# Side-chain swaps in a minibinder against a pentapeptide repeat protein

The surface covered by this binder ran from a helix near the target's N-terminus across a series of loops and short strands, mixing exposed hydrophobic side chains with polar and charged ones. The target was a pentapeptide repeat-containing protein from Acaryochloridaceae, and the binder was a 77-residue design with three helices. All structures and changes in binding described here were computed, and none was measured.

Target sequence: MTTSAEAGNPEHRQRLISTNACPQCDLQGADLTALDLRQANLQGANLQNANLNLTDLTTANLSNAVLTGASLIWTDFTAATLDGANFSEAIIAGGDRWGRALSFEKAILMDGTTAHP

Starting binder sequence: MTLKEFRKGARKYAENKGVKQIPNKKLDEDEEEFDYDELNRELEAMRKNPKVSEKVKKKIKKQMKILKEIKEIVEAQ

In the starting model, the binder's first helix lay against target Ala34, Leu54 and Trp74, and the long loop after it reached target Ile17 and Asp36. The second and third helices covered the area around target Ile73, Ile91 and Ala93.

A script chose the swaps. Each round was built on and compared with the best design so far, called the reference, and its swaps were carried forward only if they improved on it.

## Round 1: I60L

Swapping I60L in the third helix left the modelled interaction about as strong as before. Leucine rested against target Ile91 just as isoleucine had, suggesting that this hydrophobic contact tolerated either branching pattern. The starting design remained the reference.

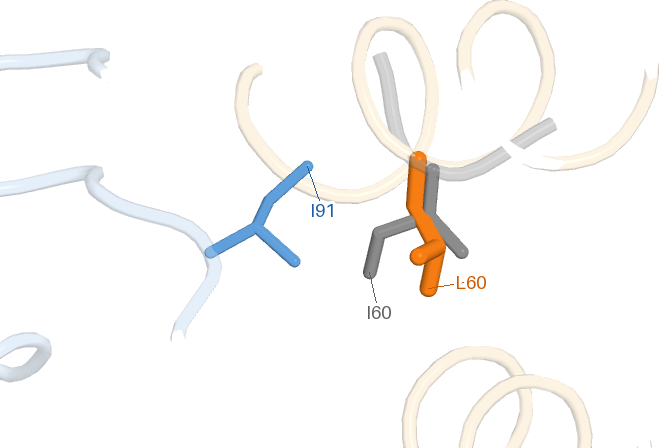
I60L beside target Ile91, with the old side chain in gray, the new one in orange and the target in blue. Only one of the repeated predictions is pictured each time, with dashes for its possible hydrogen bonds; the text goes by what most predictions agree on, which may be fewer bonds.

## Round 2: K20P and K26I

With K20P and K26I in the long loop, the modelled interaction got stronger, and this design became the reference. Position 20 only grazed target Arg13 before and after, while position 26 gave up its contact with target Arg38.

The gains appeared at binder Lys25, which now lay against target Ile17, hydrogen-bonded to target Asn20 and paired backbone to backbone with target Asp36. Binder Asn24 stopped packing against that aspartate. Proline may have favored a better loop shape, or removing lysines near target arginines may have eased repulsion, but neither swap was tested alone.

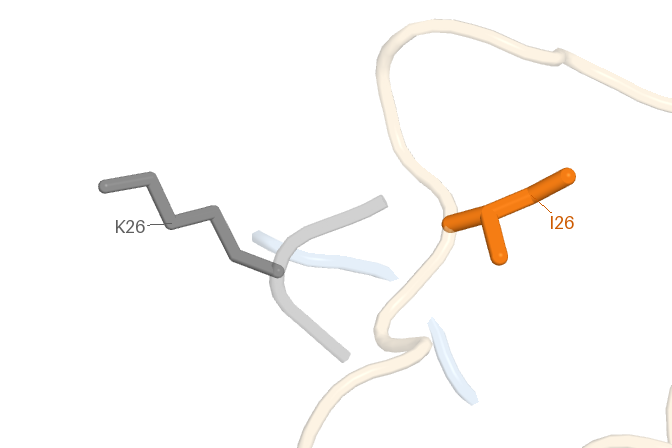
K26I, with the old binder overlaid on the new pose and no target residue near enough to draw.

## Round 3: F34W and E42I

The pair F34W and E42I weakened the modelled interaction. In the loop, tryptophan kept phenylalanine's contact with target Trp74. In the second helix, Glu42 had packed against target Ala93 and hydrogen-bonded to the backbone of target Gly94, whereas isoleucine only brushed the alanine. Binder Gln63 also lost a hydrogen bond to target Ser71. The missing polar contacts were a plausible cause, though the bulkier tryptophan could have contributed.

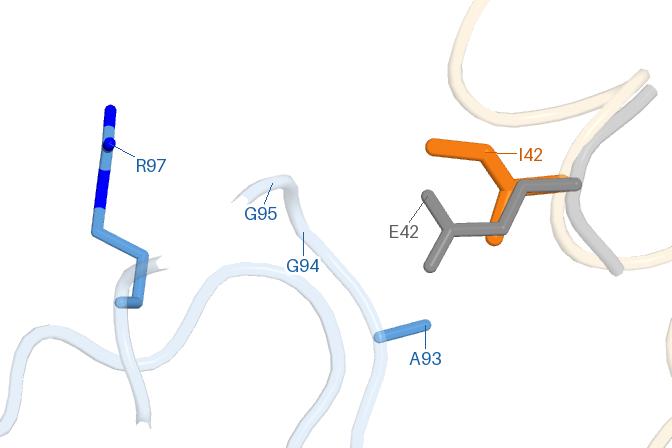
E42I near target Ala93, Gly94, Gly95 and Arg97.

## Round 4: R7W

R7W, in the first helix, made the modelled interaction much weaker. Arginine had lain across target Ala34 and Leu54 and hydrogen-bonded to the latter's backbone. Tryptophan packed and bonded only at Ala34. The binder's loop suffered too: Val19 left target Asp31, and Lys25 lost target Ile17 and Asn20. The rigid ring seemingly could not match arginine's reach without disturbing the nearby interface.

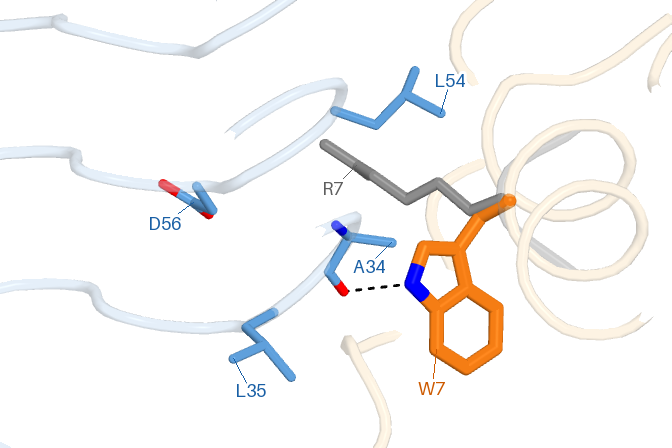
R7W with target Ala34, Leu35, Leu54 and Asp56.

## Round 5: L43F

The modelled interaction got weaker with L43F in the second helix. Phenylalanine kept leucine's contact with target Ile73 and added one with target Ala93, so the contacts alone did not explain the loss. The ring may have been too bulky to fit comfortably.

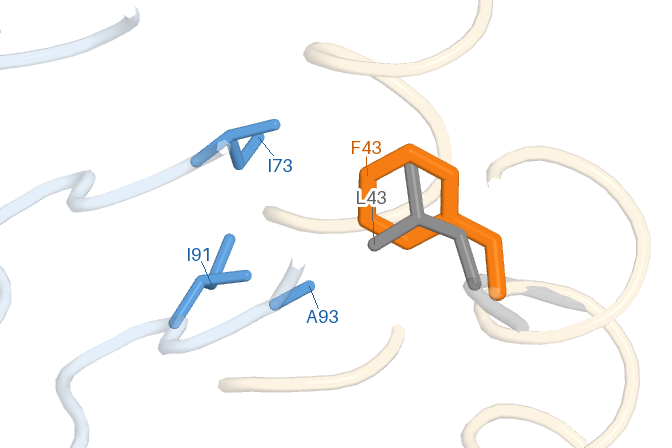
L43F among target Ile73, Ile91 and Ala93.

## Round 6: L3I and E32A

Together, L3I and E32A made no clear difference to the modelled interaction. Isoleucine in the first helix took over leucine's contact with target Trp74. Alanine in the loop no longer reached that ring as glutamate had, apparently at little cost.

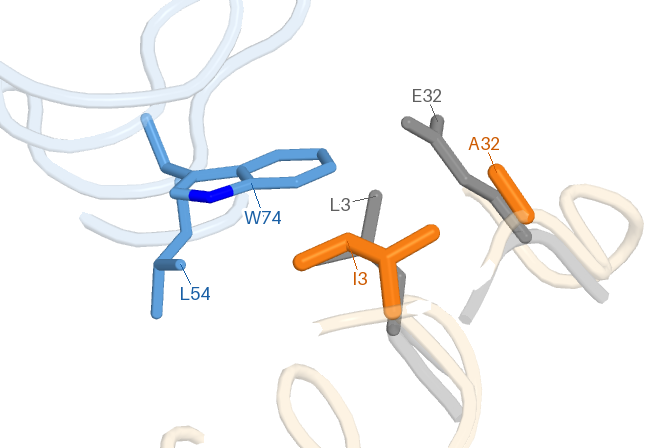
L3I and E32A with target Leu54 and Trp74.

## Round 7: L3I and R7N

Combining L3I with R7N left the modelled interaction far weaker. The binder could no longer be placed reliably on the target, so its new contacts could not be read. Since L3I had been tolerated in round 6, suspicion fell on R7N. Asparagine is uncharged and much shorter than arginine, and probably could not span target Ala34 and Leu54.

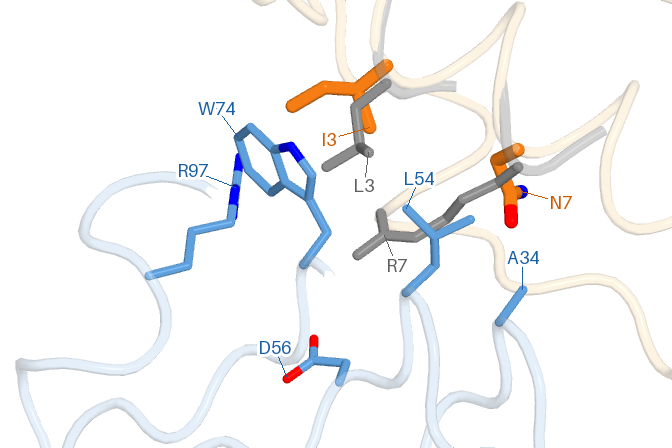
R7N and L3I with target Ala34, Leu54, Asp56, Trp74 and Arg97.

## Round 8: K25V and L27R

After the loop swaps K25V and L27R, the modelled interaction held roughly steady. Valine lost lysine's packing and hydrogen bonds around target Ile17, Asn20 and Asp36, keeping only a glancing touch on the aspartate. Position 27 left target Leu35, Asp36 and Asp56 to sit against the like-charged target Arg38. Binder Ile22 gained target Leu35, but that hardly explained why so much disruption cost so little.

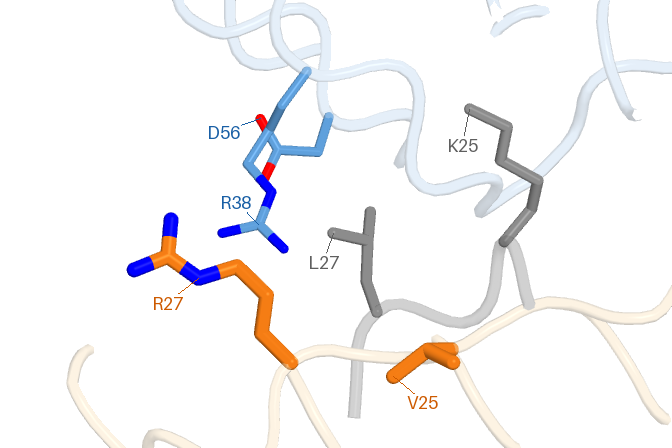
L27R and K25V with target Arg38 and Asp56, the old binder overlaid on the new pose.

## Round 9: R7H and E32A

A much weaker modelled interaction followed R7H and E32A. Histidine kept arginine's contacts with target Ala34 and Leu54, including the hydrogen bond, and binder Leu27 gained a backbone bond to target Ala34. Position 32 lost target Trp74, as it had without evident harm in round 6. R7H was therefore the likelier cause, although the contacts did not show why. Arginine's positive charge may have mattered near target Asp56.

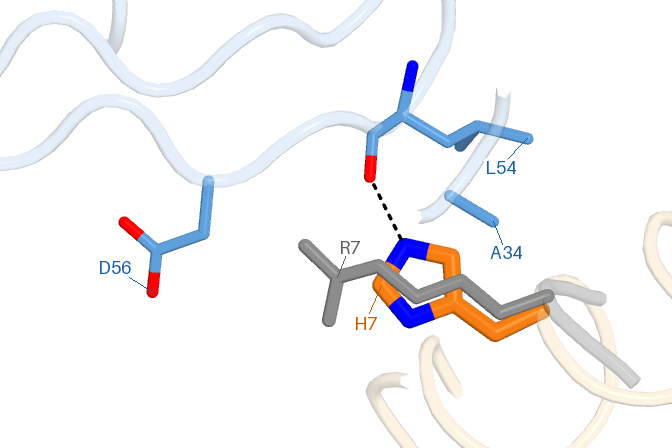
R7H beside target Ala34, Leu54 and Asp56.

## Round 10: Q63V

The third-helix swap Q63V weakened the modelled interaction sharply. Glutamine had hydrogen-bonded to target Asn53 and Ser71 while packing against that serine and target Ile73. Valine retained only the Ile73 contact. Its short, nonpolar side chain cannot form hydrogen bonds, which probably left the target's polar groups without a partner.

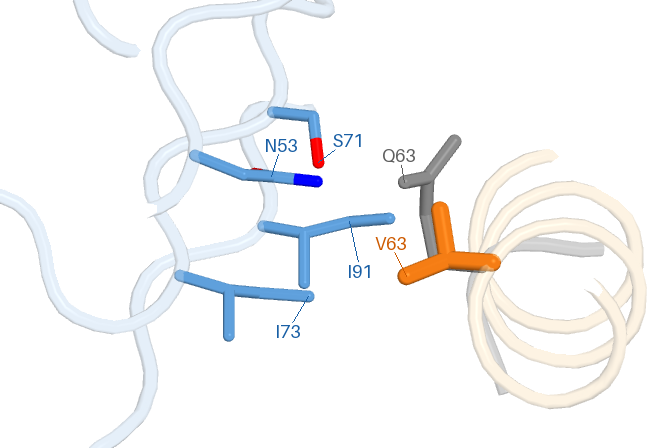
Q63V facing target Asn53, Ser71, Ile73 and Ile91.

## Round 11: K12Q and K51G

The modelled interaction was essentially unchanged by K12Q and K51G. Neither position, one in the first helix and the other in the loop before the third, held a lasting contact with the target before or after.

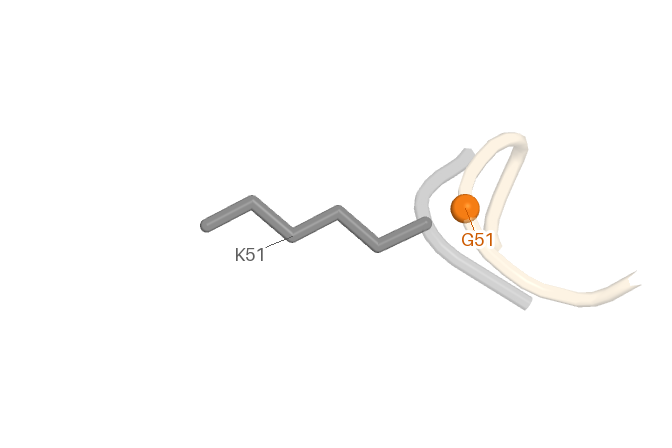
K51G, with no target residue close enough to draw.

## Round 12: E29P

With E29P in the long loop, the modelled interaction became weaker. Neither residue touched the target consistently, so contacts offered no explanation. Proline restricts the backbone and removes its amide hydrogen, which may have disfavored the loop's bound shape here.

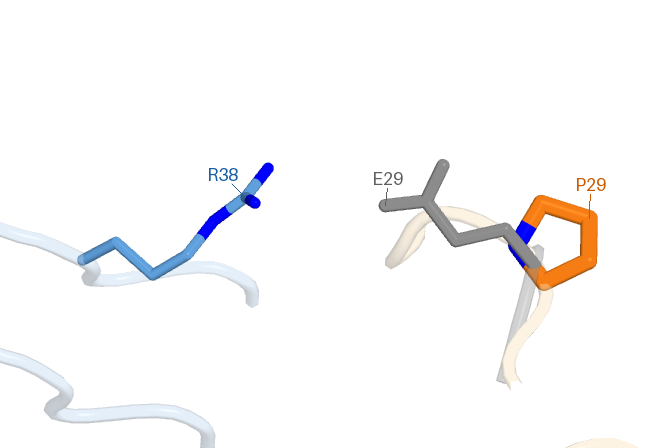
E29P and target Arg38.

## Round 13: I22P

I22P, in the same loop, strengthened the modelled interaction and joined K20P and K26I in the reference. Proline kept isoleucine's contact with target Ile17 and added target Leu35, while the backbone of binder Pro20 gained a hydrogen bond to target Arg13. The compact ring likely suited this hydrophobic spot and helped hold the loop against the target's helix.

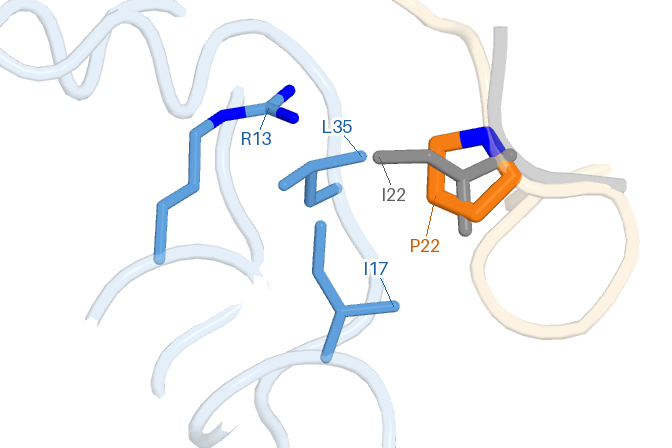
I22P with target Arg13, Ile17 and Leu35.

## Round 14: I60L and E69K

Making I60L and E69K in the third helix had no appreciable effect on the modelled interaction. Leucine again preserved the contact with target Ile91, and the charge reversal fell at a position with no stable target partner.

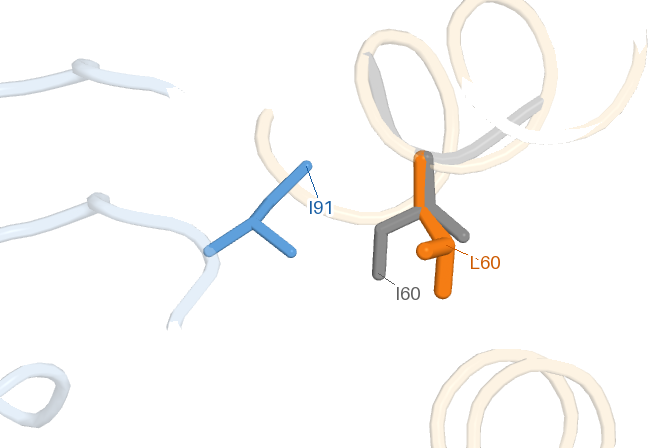
I60L next to target Ile91.

## Round 15: P22I and E32L

The modelled interaction lost strength with P22I and E32L. Restoring isoleucine kept target Ile17 but gave up target Leu35. Binder Glu32 had packed against target Trp74 and formed a salt bridge with target Arg97, whereas leucine merely skimmed the arginine. Given round 13, removing the proline could have accounted for the decline, leaving the salt bridge's value uncertain.

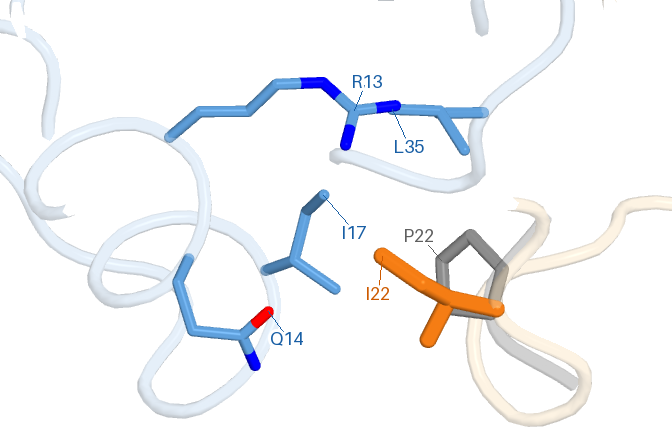
P22I with target Arg13, Gln14, Ile17 and Leu35.

## Round 16: K59N

K59N in the third helix left the modelled interaction about level with the reference. Lysine's hydrogen bonds to target Asn49 and the backbone of target Gly69 gave way to packing against target Ile91. Those bonds may have been worth little in competition with water, or the new contact may have compensated.

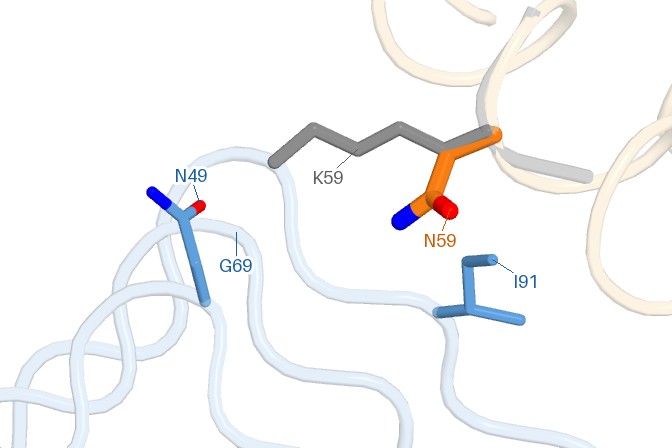
K59N with target Asn49, Gly69 and Ile91.

## Round 17: I60L

Tried alone on the updated reference, I60L again produced no clear change in the modelled interaction. Both side chains met target Ile91, consistent with a site that accepted either aliphatic shape.

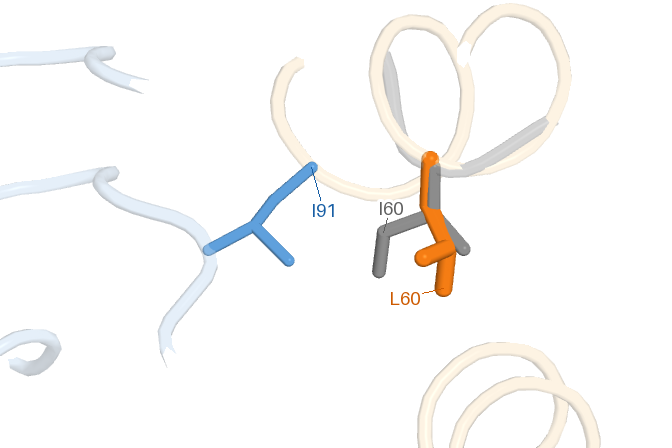
I60L against target Ile91.

## Round 18: K25A and L43D

K25A and L43D together weakened the modelled interaction greatly, and no dependable bound arrangement emerged. Binder Lys25 had engaged target Ile17, Asn20 and Asp36, while binder Leu43 had covered target Ile73. Because losing Lys25 had been tolerated in round 8, placing a charged aspartate against hydrophobic Ile73 was the likelier problem, though it was not isolated.

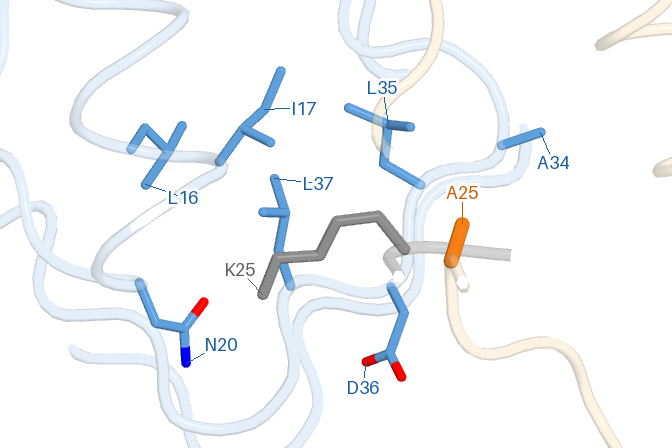
K25A overlaid on the earlier design's pose, with target residues including Ile17, Asn20 and Asp36.

## Round 19: K55N and K59Q

The modelled interaction stayed much the same with K55N and K59Q in the third helix. Position 55 lost its salt bridge to target Glu89, and position 59 traded its hydrogen bonds for a faint touch on target Ile91. Binder Gln63 also lost its bond to target Ser71. A new hydrogen bond from binder Ser53 to target Glu89 may have offset some of this.

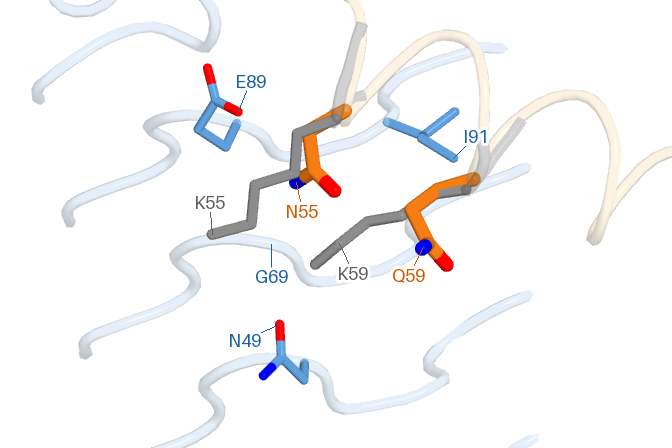
K59Q and K55N with target Asn49, Gly69, Glu89 and Ile91.

## The final design: K20P, I22P and K26I

The best design came from round 13. Its modelled interaction was far stronger than the starting binder's, its interface was predicted with confidence, and all three retained swaps lay in the long loop.

Final binder sequence: MTLKEFRKGARKYAENKGVPQPPNKILDEDEEEFDYDELNRELEAMRKNPKVSEKVKKKIKKQMKILKEIKEIVEAQ

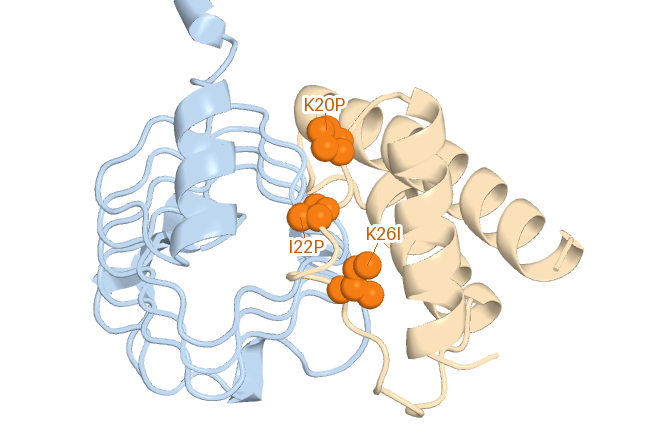
The final complex, with the target in pale blue, the binder in pale orange and the changed side chains as orange spheres.

## What this target wants from a binder

The predictions favored two long polar side chains on the binder: Arg7, spanning target Ala34 and Leu54, and Gln63, hydrogen-bonding to target Asn53 and Ser71. Every design that replaced either fared far worse. Around target Ile73 and Ile91 they favored medium aliphatic residues, with leucine at binder position 43 and isoleucine or leucine at 60. Glu42 seemed worth keeping for its bond to the target backbone. Binder Phe6, Leu39, Met46 and Leu67 added hydrophobic packing but were never varied.

In the binder's loop, the models preferred Pro22 against target Ile17 and Leu35, along with Pro20 and Ile26 as a pair. Binder positions 3, 25, 27, 32, 55 and 59 touched the target yet each tolerated a swap in at least one design.

The predictions argued against tryptophan at binder position 7, and probably histidine or asparagine there too. They also disfavored valine at 63, phenylalanine and probably a negative charge at 43, and proline at 29, so the benefit of stiffening the loop appeared to depend on where the proline sat.